# Fitting a minibinder to a helical patch on Jg1653

A histidine stood among the mostly greasy side chains of a helical patch on Jg1653, a protein from the butterfly family Nymphalidae. Its ring offered both a packing surface and a hydrogen-bonding partner to a 65-residue minibinder that lay across the patch with two helices. Every structure and outcome here was computed, not measured in an assay.

Target sequence: MTDYHVLGVLSSAQLRQWVRGKAECKLERVILAGQGHRLLAKAEALPLSQYLTNLILKCDALHAAVEKGSLLELQELLDHDHNRQKYVACYDEAGVGLLHKAVFYNYTDIVVWLVNNYSQLVHQRDSVSIVLALSHSKS

Starting binder: SSEEEAKIRMMFRLLDVAFDIAKAVVRDVDDDDDDEDDLSDEGKSLLAELILLMGSIIRRYFASQ

Here is the predicted structure of the unmutated complex.
Amino acid sequence: MTDYHVLGVLSSAQLRQWVRGKAECKLERVILAGQGHRLLAKAEALPLSQYLTNLILKCDALHAAVEKGSLLELQELLDHDHNRQKYVACYDEAGVGLLHKAVFYNYTDIVVWLVNNYSQLVHQRDSVSIVLALSHSKS
Amino acid sequence: SSEEEAKIRMMFRLLDVAFDIAKAVVRDVDDDDDDEDDLSDEGKSLLAELILLMGSIIRRYFASQ
Repeated sequence: MTDYHVLGVLSSAQLRQWVRGKAECKLERVILAGQGHRLLAKAEALPLSQYLTNLILKCDALHAAVEKGSLLELQELLDHDHNRQKYVACYDEAGVGLLHKAVFYNYTDIVVWLVNNYSQLVHQRDSVSIVLALSHSKS
Repeated sequence: SSEEEAKIRMMFRLLDVAFDIAKAVVRDVDDDDDDEDDLSDEGKSLLAELILLMGSIIRRYFASQ
């Protein structure tokens, strides 16, 4: 289980501090928690690394593949990635993971494939608490 | 809208419960001395079927609201 609850209490100021300090591990966790586009907005033109920028795009592509019901695209995105076990756990901006999304849309082939190949996802909870904690910074 | 957002949050909280129920059912019919994270192929198949079934029930309930 990831520490997404810890990420959920972070302010916009903390996120900018991490960007200035190039805290790559922490920023990676923020992006995987579904907050990559919020991070881009909060960075206020501070440069993110090419790795982190590509990670935001990767998470977007993974969720798009599941939203359109394309098992083939999902497989293409994950099967060639050394970090697939980490990236398959990515959340979208609403705090929904890939498996929950596939069940929500009733994409049977994606659900079966994820359960068989990434069974750790059955223990993944939605990140409503992460999303709610980040929302407190907007008041 | 905030009503639609709350509805979606409820649906995903129910999916979490569904996953918990499915895991409990599968543990009941799988080998009881197994590693808790190491499901058989039959266990994985049953798990996927149960979460799909409960997901469809949840969707139908919220579609009727």

A script made each mutant by swapping residues in the current lead, the best binder so far.

## The rim and the central hollow

The first mutant, R59K, changed a helix 2 arginine that rested against target F104. Under this swap, predicted affinity hardly moved, and the starting design stayed. The lysine still touched target F104 and hydrogen-bonded to the backbone there and at V103, suggesting that either long, positive side chain could serve this rim.

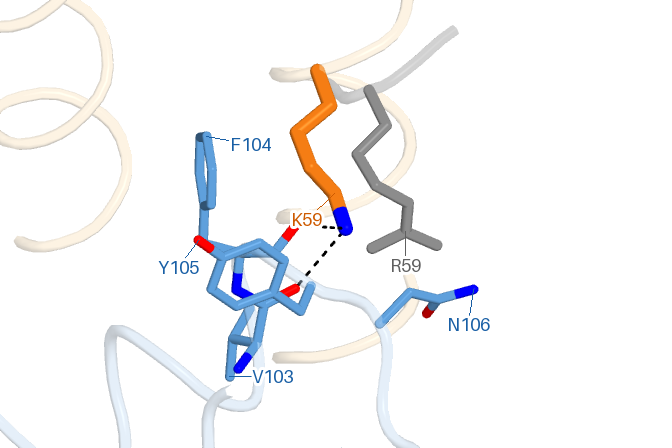
R59K beside target V103, F104 and N106, with the old side chain gray, the new one orange and target residues blue. The close-ups each come from a single predicted structure, whose polar contacts are dashed; the text counts only contacts that most of the models share.

F19M+R59W changed the same arginine along with binder F19, which sat among target L99, H100, V103 and V122. With these swaps, the modelled complex was far weaker, and both were dropped. No reliable binding arrangement emerged. Losing the central ring or putting a bulky one at the rim could each have been responsible.

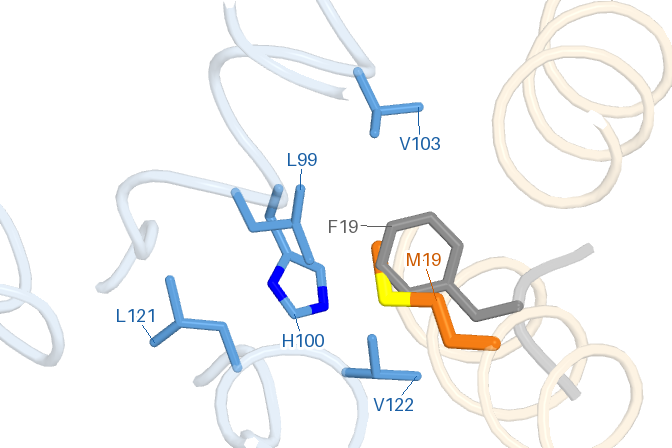
F19M among target L99, H100, V103 and V122.

## Helix 1 and the target histidines

M11Q+D16S+K23E altered three helix 1 residues. M11 had touched target F104; D16 had hydrogen-bonded to target H100 and lain against R125, near D126; K23 had touched target V122 and hydrogen-bonded to H123. The swaps left the design a stronger predicted binder, and it became the current lead.

Q11 kept the contact with target F104, S16 and E23 kept the histidine hydrogen bonds, and E23 also leaned on target H123. Serine may have relieved repulsion from the target's negative D126, but no swap was tested alone.

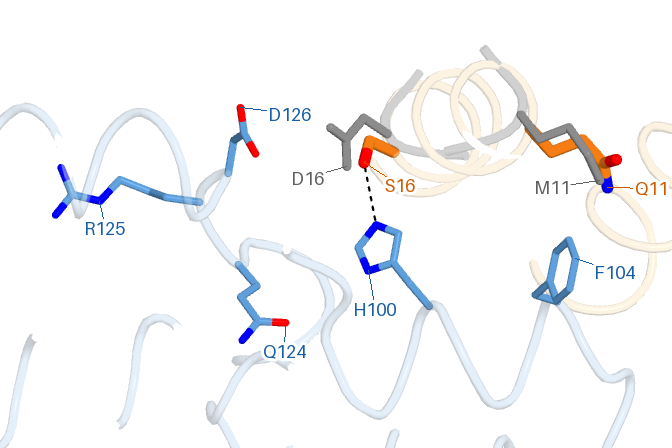
D16S and M11Q near target H100, F104, R125 and D126.

## Around target V103

R59Y replaced an arginine that, in the current lead, hydrogen-bonded to target N106 and the backbone of V103. Set against that lead, this mutant was a weaker predicted binder and was discarded. The tyrosine found no lasting contact, perhaps because a rigid ring could not reach the backbone oxygens as arginine and lysine had.

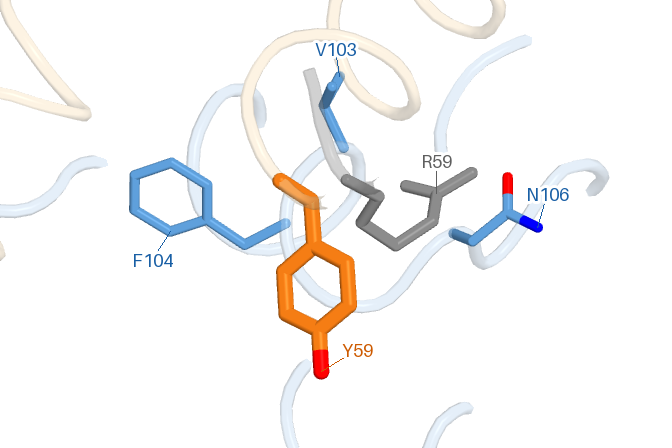
R59Y beside target V103, F104 and N106.

F19M+R59K changed that hydrogen-bonding arginine and the ring nestled among target L99, H100, V103 and V122. The prediction flagged the pair as probably far looser, so the current lead stood. M19 lost target V103, while K59 shifted to target F104. Since R59K had been tolerated earlier, methionine's failure to fill the ring's space was the likelier cause, although the background now differed.

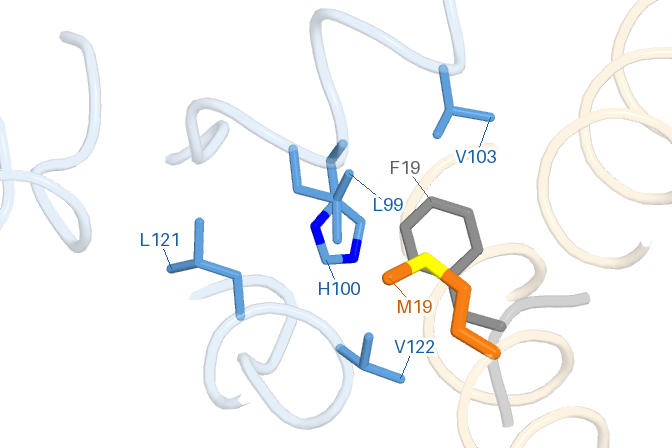
F19M with target L99, H100, V103 and V122.

I51V+L52F altered helix 2, where I51 touched target V103 and L52 lay against target T108 and V111. In predicted binding, the mutant fell far short of the current lead and could not be placed reliably on the target. Shrinking one side chain while enlarging its neighbour may have spoiled the fit, even though both stayed hydrophobic.

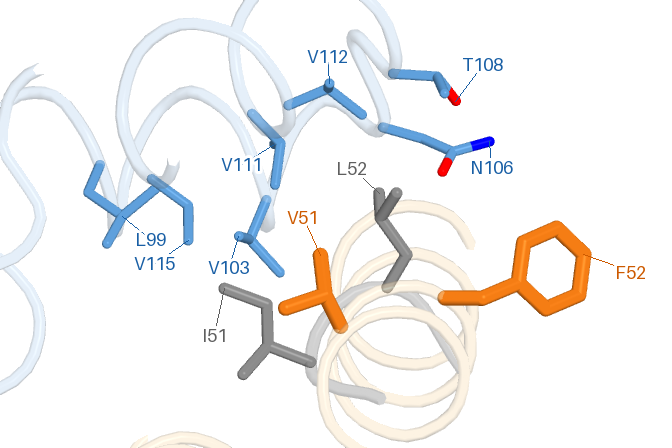
L52F and I51V, laid onto the earlier design's pose, near target V103, T108 and V111.

L15I+E36P changed a helix 1 leucine touching target V103 and F104, plus a loop glutamate with no regular partner. Under these swaps, predicted affinity rose, and both joined the current lead. I15 kept the old contacts and added target H100. The branched side chain may have fitted better, or proline may have stiffened the loop; the two effects could not be separated.

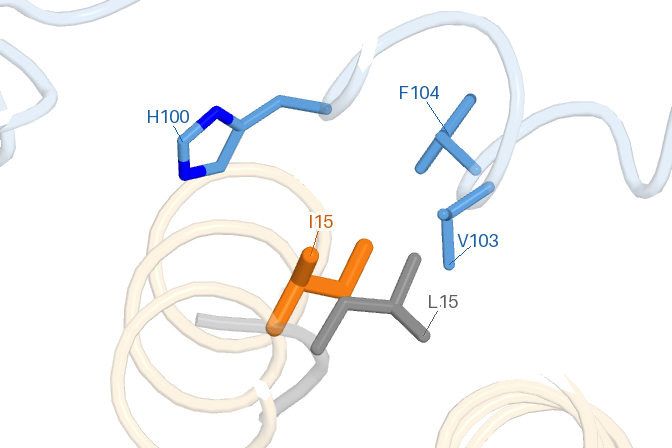
L15I against target H100, V103 and F104.

## The hydrophobic face of helix 2

E4L+L47Y replaced binder E4, which had no stable contact, and L47, which met target V115 and V122. When the pair was introduced, the computed complex was far weaker, and it was set aside. Its geometry was too uncertain to interpret, though tyrosine was plausibly too large and polar for a spot between two valines.

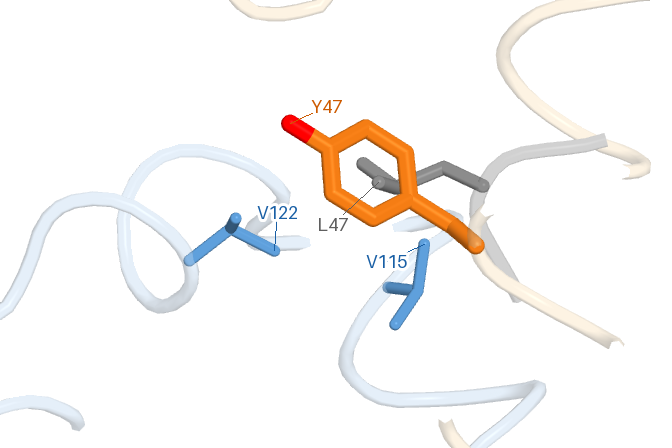
L47Y, laid onto the earlier design's pose, beside target V115 and V122.

In I51R+L52I, the old I51 only grazed target V103, V111, V115 and V122, while L52 rested on target T108 and V111. These swaps left a far weaker predicted binder, and neither was kept. Again no dependable placement emerged. Forcing a charge among valines seemed the main liability, though reshaping position 52 could have contributed.

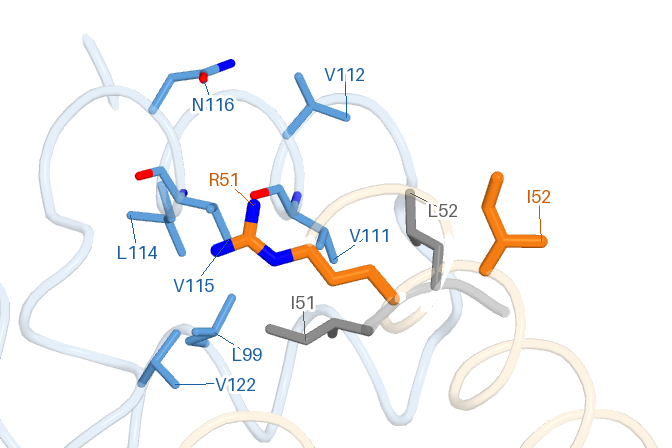
L52I and I51R, laid onto the earlier design's pose, near target L99, V111, V115 and V122.

## The aromatic contact beside target F104

F12Y added a hydroxyl to a binder ring lying against target V96, H100 and F104. Compared with the current lead, this mutant was a stronger predicted binder, and it took over. Y12 retained those partners and reached target K101, while binder I51 settled against target L99 and V111. Tyrosine probably preserved the aromatic packing while offering a polar tip suited to the neighbouring lysine.

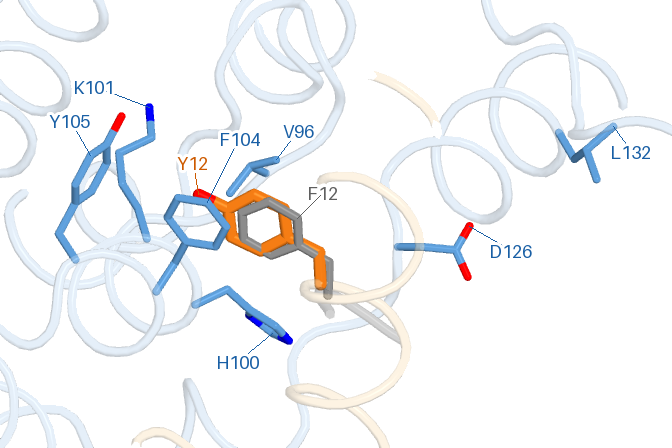
F12Y among target V96, H100, K101 and F104.

## The loop and the periphery

D37E+R60A changed a loop aspartate and a helix 2 arginine, neither consistently touching the target in the current lead. The mutant was predicted to perform much like that lead and was not adopted. The new residues also stayed out of contact, which fitted the result.

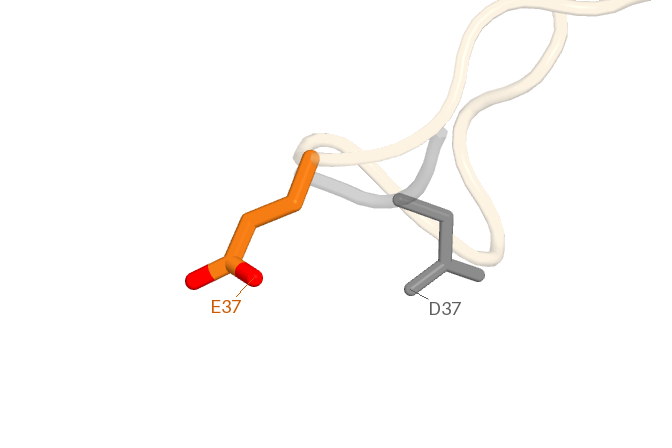
D37E, with the old binder laid onto the new pose and no target residue close enough to draw.

S56D replaced a helix 2 serine that lacked a target partner. Under this swap, computed affinity stayed about level, and the current lead remained. Binder E23 picked up target V122, but the aspartate itself engaged nothing, so its charge probably mattered little.

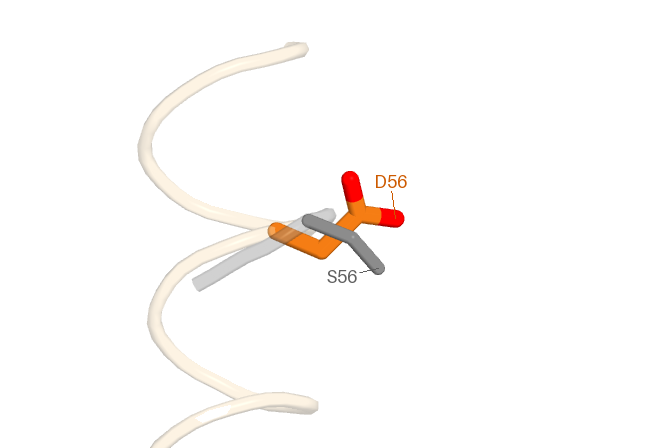
S56D, with no target residue close enough to draw.

V25K+D37E changed residues in helix 1 and the loop that made no lasting target contact. With both introduced, the predicted complex was weaker, and they were dropped. Neither new side chain engaged the target, so contacts did not explain the loss.

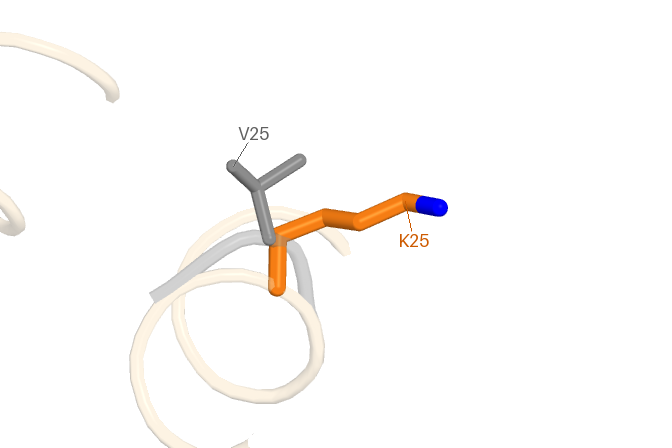
V25K, with no target residue near enough to show.

## In and around the helix 2 contact face

L50I reshaped a helix 2 leucine with no steady partner on the target. It left the design a far weaker predicted binder and was rejected. I50 made no contact either, but binder Y12 lost target K101 and binder I51 lost target L99. Branching closer to the backbone may have disturbed the binder's own packing.

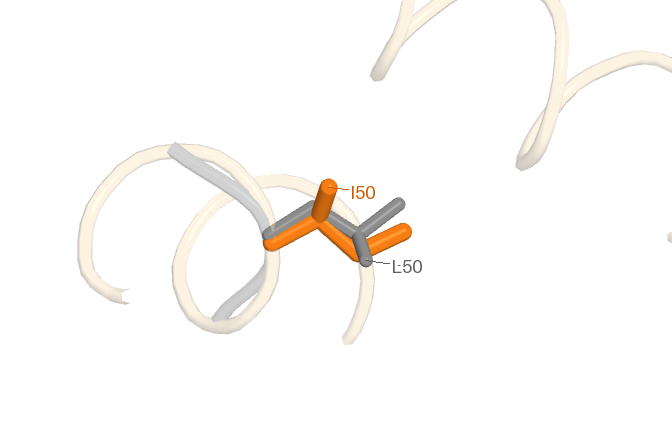
L50I, with no target residue within drawing range.

D35E+D37E lengthened two acidic loop residues, neither holding on to the target. Against the current lead, this mutant was a weaker predicted binder and went no further. The glutamates stayed unengaged, while binder I51 lost target L99 and V111. The contacts did not show how a loop change would cause this.

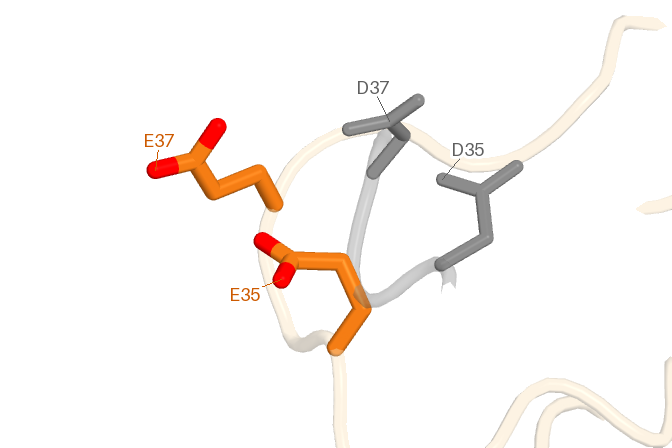
D35E and D37E, with the old binder laid onto the new pose and no target residue close enough to draw.

I51A trimmed a side chain now seated against target L99, V103 and V111. The prediction marked it as probably far looser than the current lead, which stayed. Alanine merely brushed target V103, and contacts shifted elsewhere, including a new salt bridge between binder D20 and target R125. That apparently could not replace the missing hydrophobic bulk.

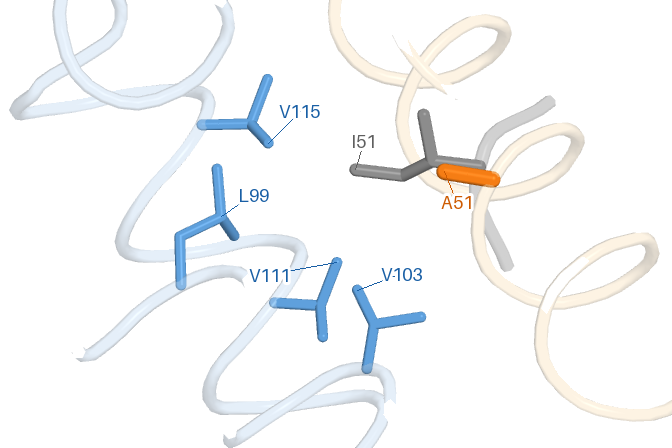
I51A facing target L99, V103, V111 and V115.

R27K+D30E+S56D changed an arginine that skimmed target H123 and two residues without regular contacts. In predicted binding, the mutant roughly matched the current lead and was not kept. K27 still skimmed the histidine, and E30 and D56 stayed clear. Binder I51 lost target L99 and V111 here too, so those losses alone were a poor guide to outcome.

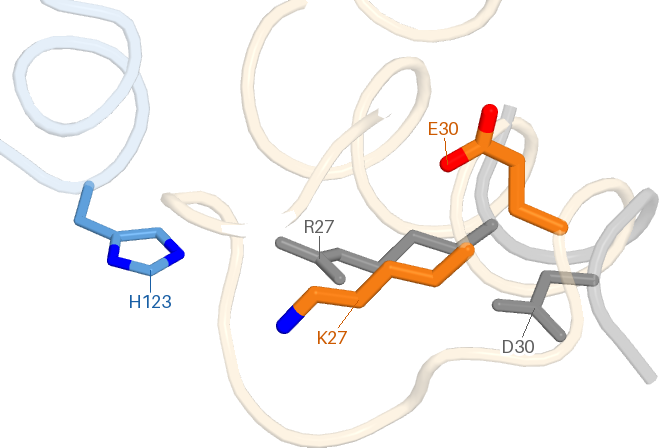
R27K and D30E, with target H123.

## The whole interface

The best design carried M11Q+F12Y+L15I+D16S+K23E+E36P. Its predicted binding was far better than the starting design's, and its interface was modelled with confidence.

Final binder: SSEEEAKIRMQYRLISVAFDIAEAVVRDVDDDDDDPDDLSDEGKSLLAELILLMGSIIRRYFASQ

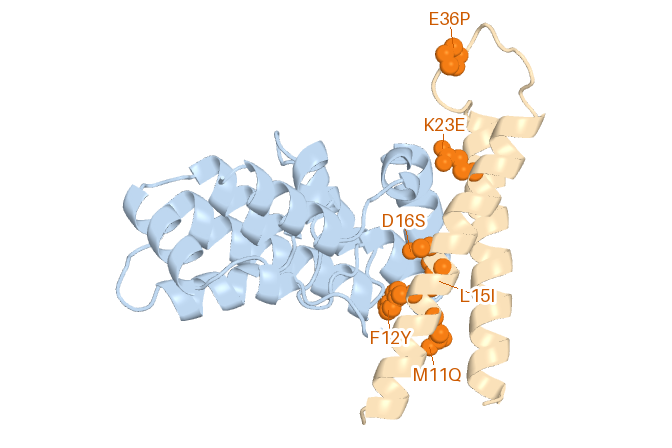
The final complex, with the target pale blue, the binder pale orange and side chains that differ from the start as orange spheres.

The predictions favored a closely fitted hydrophobic core. On binder helix 1, that meant tyrosine at 12 beside target K101 and F104, an aliphatic side chain such as isoleucine at 15, and phenylalanine at 19 among target L99, H100, V103 and V122. On helix 2, L47, A48, I51 and L52 covered the target's valine-rich surface, with the clearest evidence for needing bulk at 51.

Around that core, they favored polar partners: binder S16 for target H100, E23 for target H123, and a flexible, positive hydrogen-bond donor at 59. Binder K44 reached target N116, though it, like A48, was never varied.

They disfavored alanine at 51, tyrosine at 59 and isoleucine at 50, even though position 50 lay outside the contact surface. Combined swaps also cautioned, less decisively, against methionine at 19, a charge at 51, aromatic rings at 47 or 52, and an acid at 16 beside target D126.